The target is a CSD domain-containing protein from Brucellaceae.

Target sequence: MPLGKLKAWRNGYGFIETETGSDMFVHITAFQLAGEEPEVGAVYSYKNGIFKDKIIATHLKRVDEHGDG

Starting nanobody: QVQLQESGGGLVQPGGSLRLSCAASGGTISDGTMSWVRQAPGEGREWVSSIGHKGDITYYADSVKGRFTIARDNVKNTLYLLMDSLKSDDTAVYYCAKYDTTPEDGNKNHWGQGTQVTVSS

Here is the predicted structure of the unmutated complex.
């Protein structure tokens, strides 16, 4: 399961710092569908998806510092 | 500046195998995440697989796990997708993509022109 840390948040979108070395775009709807709030510095599990010619993060789940993912 | 060109597609019977290649020019792929994405006729694009810049971290869509293998050769500046146990549902145009590492203007991926894979009995 891919993991990434929300590194930056704009108005309605942001970027996840990924384990593969490139940042990944994430839209606020991914957080809304997951019932999560975007928190810079928090770690999320996610799946890769496509929207409007972008590879994006989908199906987010918050991963606690001591939690299982 | 980087230009991506896929090759290796073709017509294959169910259960067959293919190896796709993605050659890069005008820039390197060695510094970023590379991905394969496919688009079936009349469908949207579907993410297939990604590989980290060192080649040691790989991810696959559930629909292809155990059948497809992503690999990269940073010396040859080339990305690969080894496809085994092909099914008719794998019929699509396959694109390679490189993540744009410039975050300020919204993320843009660099895409190849695609190679057709047709799985038909």
């Amino acid at each position: 399961m891919p993991l990434g840390k929300l590194k930056a948040w704009r108005n309605g979108y942001g970027f996840i710092e990924t384990e593969t070395g490139s940042d990944m775009f994430v839209h606020i709807t991914a957080f809304q569908l997951a019932g999560e709030e975007p928190e810079v510095g928090a770690v999320y599990s996610y799946k890769n998806g496509i929207f409007k010619d972008k590879i994006i993060a989908t199906h987010l789940k918050r991963v606690d510092e001591h939690g299982d993912g | 500046q980087v230009q991506l060109q896929e090759s290796g597609g073709g017509l294959v019977q169910p259960g067959g195998s293919l190896r796709l290649s993605c050659a890069a020019s005008g820039g390197t792929i060695s510094d970023g995440t590379m991905s394969w994405v496919r688009q079936a006729p009349g469908e949207g694009r579907e993410w297939v697989s990604s590989i980290g810049h060192k080649g040691d971290i790989t991810y696959y869509a559930d629909s292809v796990k155990g059948r497809f293998t992503i690999a990269r050769d940073n010396v040859k500046n080339t990305l690969y997708l080894l496809m085994d146990s092909l099914k008719s549902d794998d019929t699509a145009v396959y694109y390679c993509a490189k993540y744009d590492t410039t975050p300020e203007d919204g993320n843009k991926n660099h895409w190849g022109q695609g190679t057709q894979v047709t799985v038909s009995s």

All structures and binding outcomes described here are computed; none has been measured.

## Design 1

With G32S+T33Q+Y99L+P103D in the nanobody, computed binding rises sharply, and this design becomes the current lead. In CDR1, Q33 keeps part of threonine's hydrogen bonding to target T20 and S22, while position 32 stays peripheral. In CDR3, L99 gives up tyrosine's packing against target M24 and I55 but bonds to S22 through its backbone, and D103 loses proline's contact with target F15. Leucine may let the main chain settle better, although no replacement is tested alone.

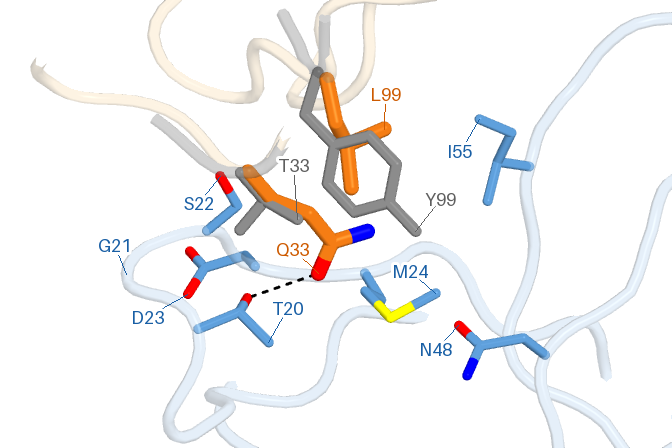
T33Q+Y99L near target T20, S22, M24 and I55, with old side chains gray, new ones orange and target residues blue. The close-ups each come from a single predicted structure, whose polar contacts are dashed; the discussion ignores those that don't recur across predictions.

## Design 2

G52T+G106V ranks far worse than the current lead, and no reliable complex is predicted. The glycines, in CDR2 and CDR3, only graze target T20 and F15 respectively. Branched side chains may crowd these spots or restrict backbone shapes that glycine allows.

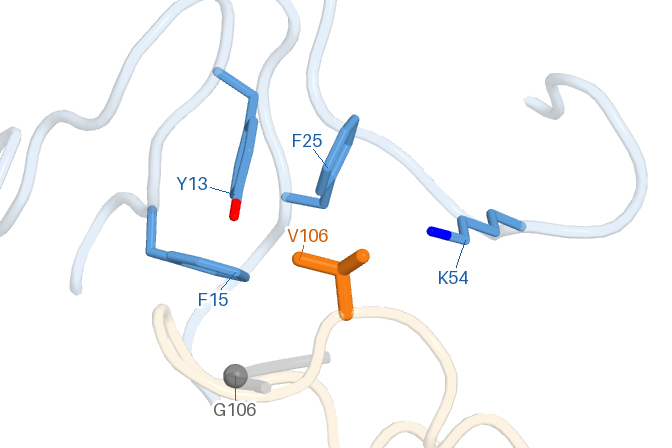
G106V overlaid on the lead's pose, near target Y13, F15, F25 and K54.

## Design 3

L99Q+T101S, both in CDR3, strengthens the modelled interaction and is carried forward. Q99 retains the backbone hydrogen bond to target S22 and shifts its packing to target I55. S101 gives up threonine's packing and hydrogen bond with target D23. These contacts do not readily explain the gain.

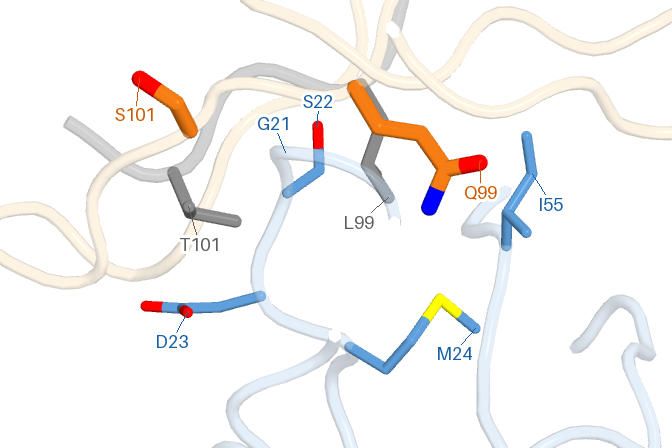
L99Q+T101S beside target S22, D23 and I55.

## Design 4

Under D31Y+Q33S+S35R+D103Y, computed binding falls steeply, leaving no dependable pose. In the lead, binder Q33 rests on target T20 and binder D103 on target F15, while CDR1 residues D31 and S35 just brush target G21 and I55. Light contact need not mean spare room, and arginine may be too long for position 35.

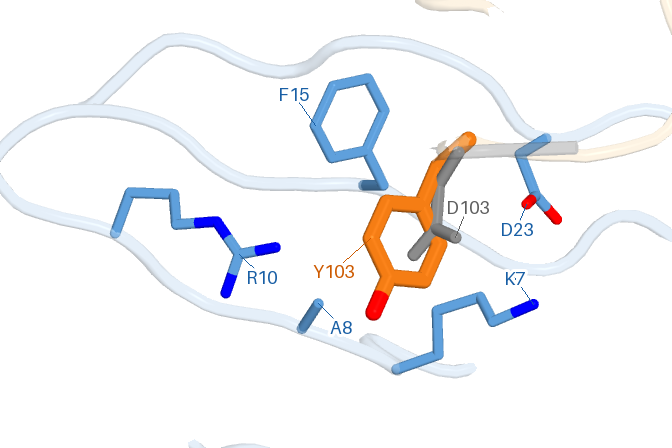
D103Y near target A8, R10, F15 and D23.

## Design 5

Q33Y+D103W makes the modelled interaction much weaker. W103 spreads across target A8, W9, R10, Y13 and F15, and Y33 leaves target T20 for S22, M24 and N48. Meanwhile, the backbone hydrogen bonds from binder positions 33 and 99 to target S22 disappear, as does that between binder H53 and target T20. The large rings appear to gain surface at the cost of main-chain fit.

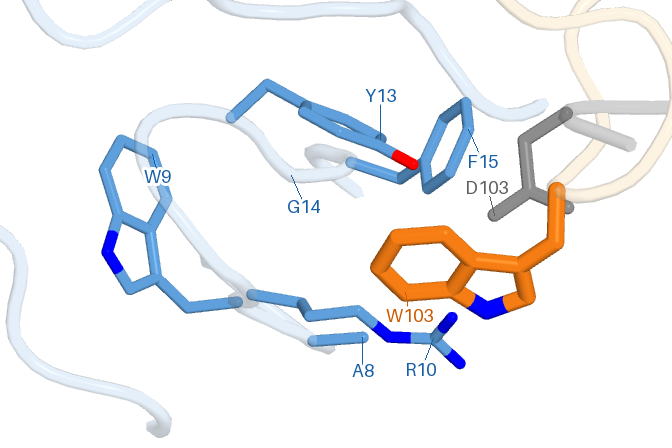
D103W near target A8, W9, R10, Y13 and F15, with the old binder overlaid on the new pose.

## Design 6

The CDR3 set Q99W+S101R+G106M+N109S ranks far worse, and its placement on the target is uncertain. In the lead, binder Q99 and N109 lie against target I55, N109 also bonds to its backbone, and the main chain of binder G106 bonds to target K54. Enlarging three side chains while shortening N109 probably disturbs this arrangement.

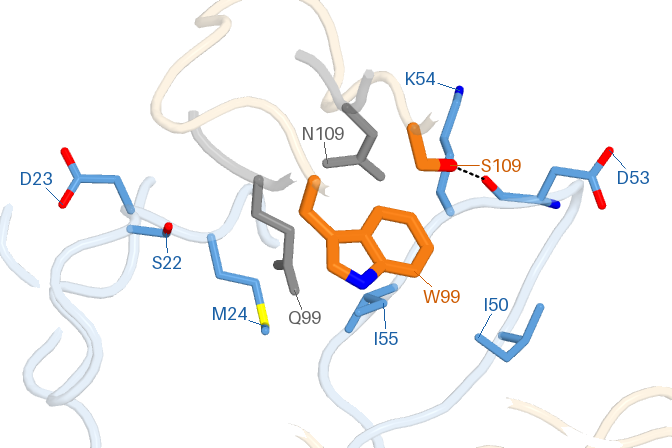
Q99W+N109S near target S22, M24, K54 and I55.

## Design 7

Computed binding goes down with S32G+Y59N+D103E+N109S. Binder position 32 stays marginal, and N59 still meets target P2. However, E103 leaves target F15, S109 loses asparagine's hydrogen bond and packing with target I55, and framework V37 also parts from I55. Poorer coverage of these hydrophobic residues is a plausible cause.

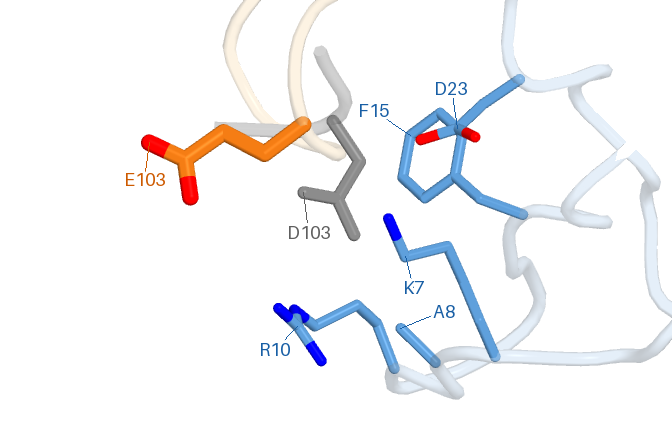
D103E beside target A8, F15 and D23.

## Design 8

Y59F+D103Y ranks worse than the current lead. F59 adds target T20 to its contact with P2, and Y103 covers target A8 and F15 while removing a negative charge near target D23. Binder Q99, however, shifts from target I55 to S22. Most of these changes look favorable, so the contacts leave the decline unexplained.

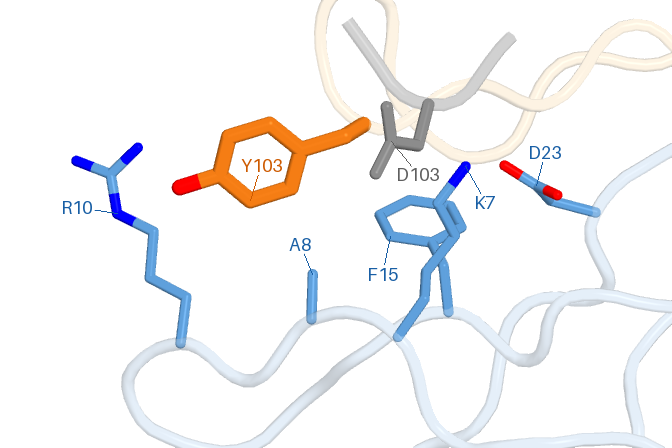
D103Y with target K7, A8, F15 and D23.

## Design 9

With D31G+Q33T+Q99L+D103P, the modelled interaction gets stronger, giving a new current lead. T33, the starting residue, hydrogen-bonds to target T20 and to the backbones of T20 and S22; its short hydroxyl side chain seems well matched to this polar loop. P103, also restored, sits against target A8 and F15 without placing a like charge beside target D23. L99 preserves glutamine's contacts, and G31 stays peripheral. Positions 33 and 103 offer the clearest rationale, though neither is isolated.

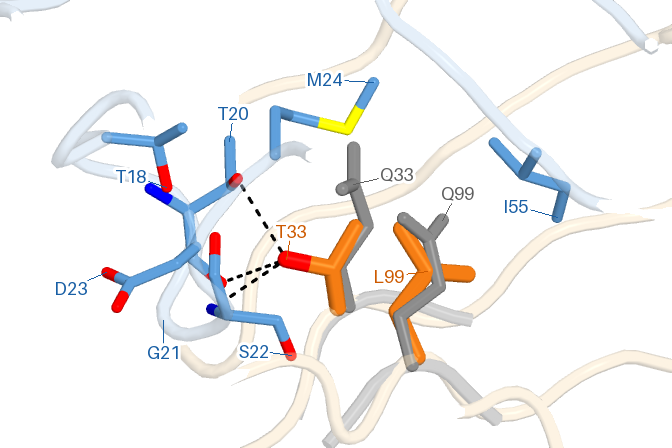
Q33T+Q99L near target T20, S22 and I55.

## Design 10

S35Y+G52S+T102L+N107D sends computed binding far down, with no trustworthy pose. Of the replaced residues, only N107 is firmly engaged, lying against target F25 and K54 and bonding to K54 through its backbone. Aspartate could complement the lysine, but burying charge beside phenylalanine is costly. Added bulk at binder positions 35 and 52 may also interfere.

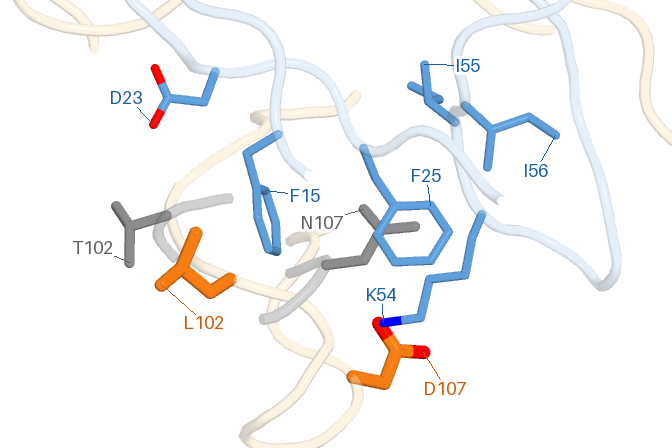
T102L+N107D overlaid on the lead's pose, near target F15, D23, F25 and K54.

## Design 11

T33F+H53A+I57V+Y59T ranks far worse and yields no convincing complex. In the lead, binder T33, H53 and I57 gather around target T20, with binder Y59 on target P2. Phenylalanine removes the hydroxyl at 33, and the smaller CDR2 side chains presumably leave the target loop less well enclosed.

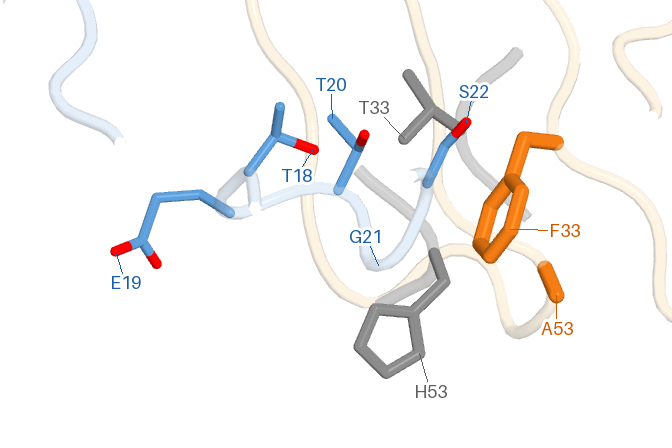
T33F+H53A beside target T20, G21 and S22.

## Design 12

The modelled interaction is much weaker with S50G+T102V+P103L+G106D. L103 keeps target F15 but loses A8, and the other replaced positions lose their faint contacts. Binder S101 also leaves F15, while binder N107 moves onto it, no longer packing against target F25 and K54. This suggests a rearranged CDR3, perhaps because its proline and glycine help set its shape.

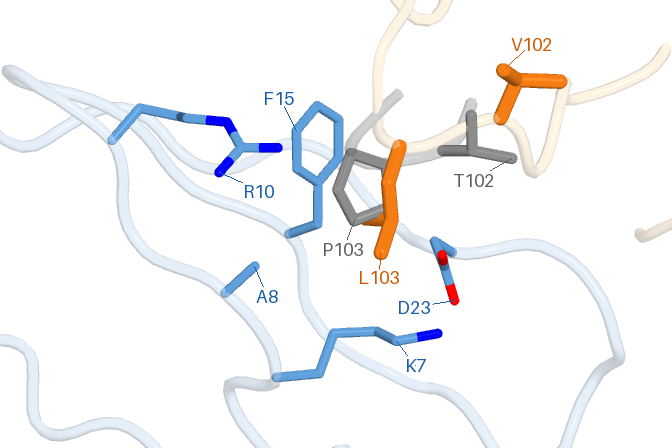
T102V+P103L near target A8, F15 and D23.

## Design 13

For G31P+T33A+G52Y+N109S, computed binding drops greatly and the pose is unresolved. Alanine cannot reproduce the side-chain hydrogen bonds of binder T33 to the target loop, and serine may fall short of target I55, which N109 reaches. Tyrosine at 52 also introduces a large ring where glycine skims target T20.

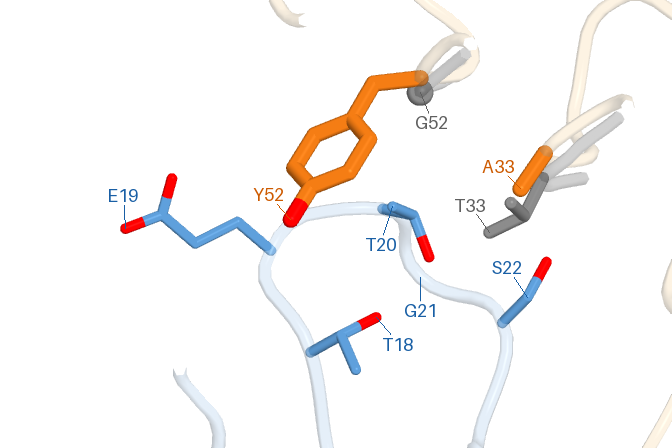
T33A+G52Y beside target E19, T20 and S22.

## Design 14

T33E+H53P+Y59F+P103S ranks far below the current lead, without a reliable binding geometry. Binder H53 normally pairs backbone to backbone with target T20, which proline, rigid and lacking an amide hydrogen, could prevent. The fit of binder T33 to that loop and of binder P103 to target A8 and F15 is probably compromised too.

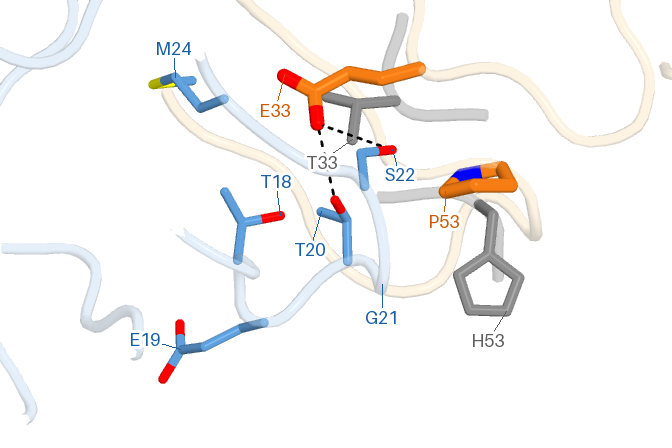
T33E+H53P near target T20, G21 and S22.

## Design 15

T33L+S35R+G52V+Y59F greatly weakens the modelled interaction, and no clear pose emerges. Leucine offers no hydroxyl to target T20, while arginine and valine enlarge small residues lying near target I55 and T20. F59 retains the ring that meets target P2, so it seems the mildest change, but the effects cannot be separated.

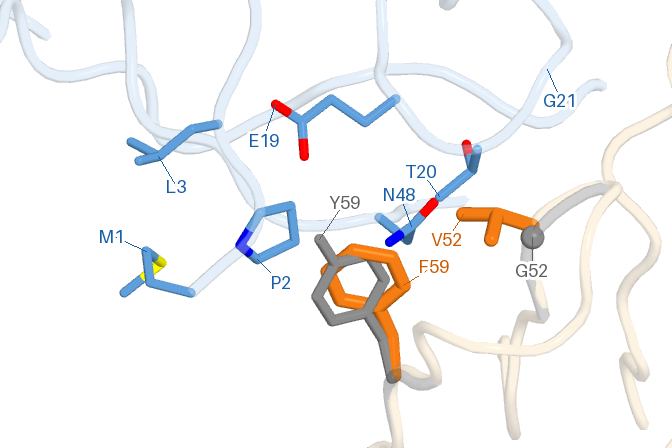
G52V+Y59F overlaid on the lead's pose, near target P2, E19 and T20.

## Design 16

S32A+I57L leaves computed binding essentially unchanged, and the current lead stays. A32 approaches target T20 and S22 as lightly as serine does, and L57 covers target E19 and T20 as isoleucine does. Both positions appear to tolerate a conservative replacement.

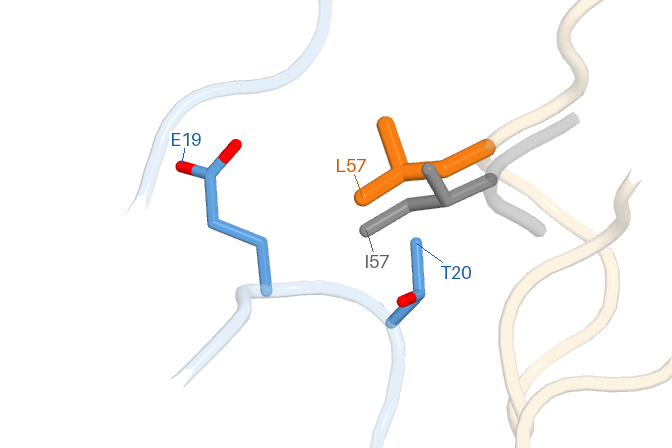
I57L beside target E19 and T20.

## Design 17

With T33V+S35R+S101M+N107S, the design ranks far worse and cannot be placed with confidence. Valine mimics threonine's shape but lacks the hydroxyl that suits target T20. The set also alters binder S101 on target F15, shortens binder N107 against target F25 and K54, and puts arginine at 35, so the missing hydroxyl is only one possible cause.

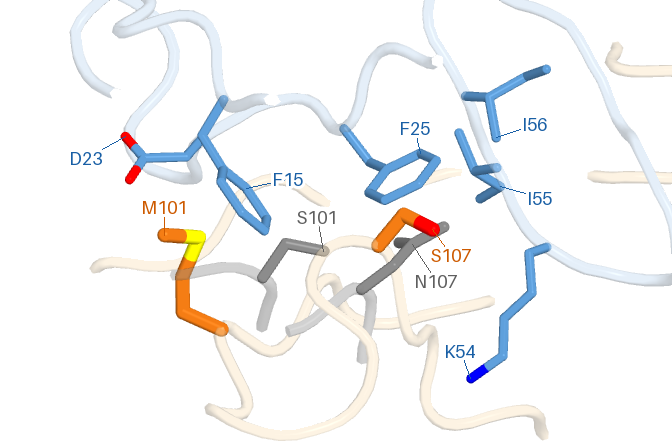
S101M+N107S overlaid on the lead's pose, near target F15, F25 and K54.

## Design 18

Y59F+L99Y+S101T+T102R lowers computed binding sharply. Y99 contacts target S22, M24 and I55 but lacks leucine's backbone hydrogen bond to S22. T101 lies on target D23 instead of F15, and R102 finds no stable partner. In CDR2, F59 gains packing on target E19 and T20 while H53 loses its packing on T20 and G21. As in design 1, tyrosine at 99 belongs to the poorer of the compared designs, suggesting that its extra surface does not repay the lost bond.

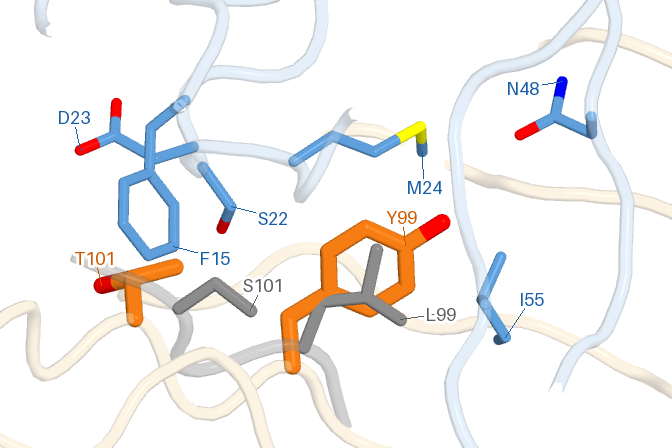
L99Y+S101T near target F15, S22, D23, M24 and I55.

## The resulting nanobody

Design 9 is the best overall. It differs from the start by D31G+G32S+Y99L+T101S, ranks far above it and has a confidently predicted interface.

Final sequence: QVQLQESGGGLVQPGGSLRLSCAASGGTISGSTMSWVRQAPGEGREWVSSIGHKGDITYYADSVKGRFTIARDNVKNTLYLLMDSLKSDDTAVYYCAKLDSTPEDGNKNHWGQGTQVTVSS

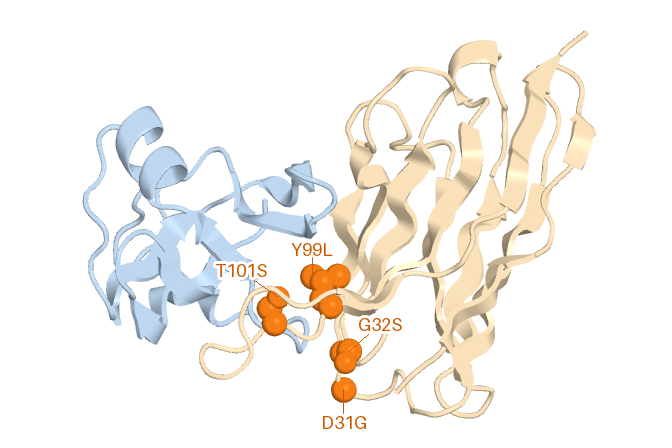
The whole final complex, with the target pale blue, the binder pale orange and side chains that differ from the start as orange spheres.

## What the target wants

The predictions favor close hydrogen bonding to the target loop from T20 to S22. On the binder, this means threonine at 33, a backbone at H53 able to pair with the loop, and a medium-sized residue at 99, leucine or glutamine, whose main chain reaches target S22. Isoleucine or leucine at 57 and tyrosine at 59 flank these bonds.

They also favor compact coverage of the target's hydrophobic strand residues. Binder S101 and P103 cover target F15, while asparagines at 107 and 109 combine packing and hydrogen bonding around target F25, K54 and I55. Framework V37, W47 and W111 cover the patch formed by target I50 and I55, and framework R45 forms a salt bridge with target D53, although none of these framework positions is varied.

The predictions disfavor designs with aromatic residues at binder positions 33, 99 or 103, larger side chains at S35, G52 or G106, or shortened asparagines at 107 and 109. Because the replacements come in groups, these preferences are inferences, but together they suggest that preserving main-chain fit matters more here than adding contact area.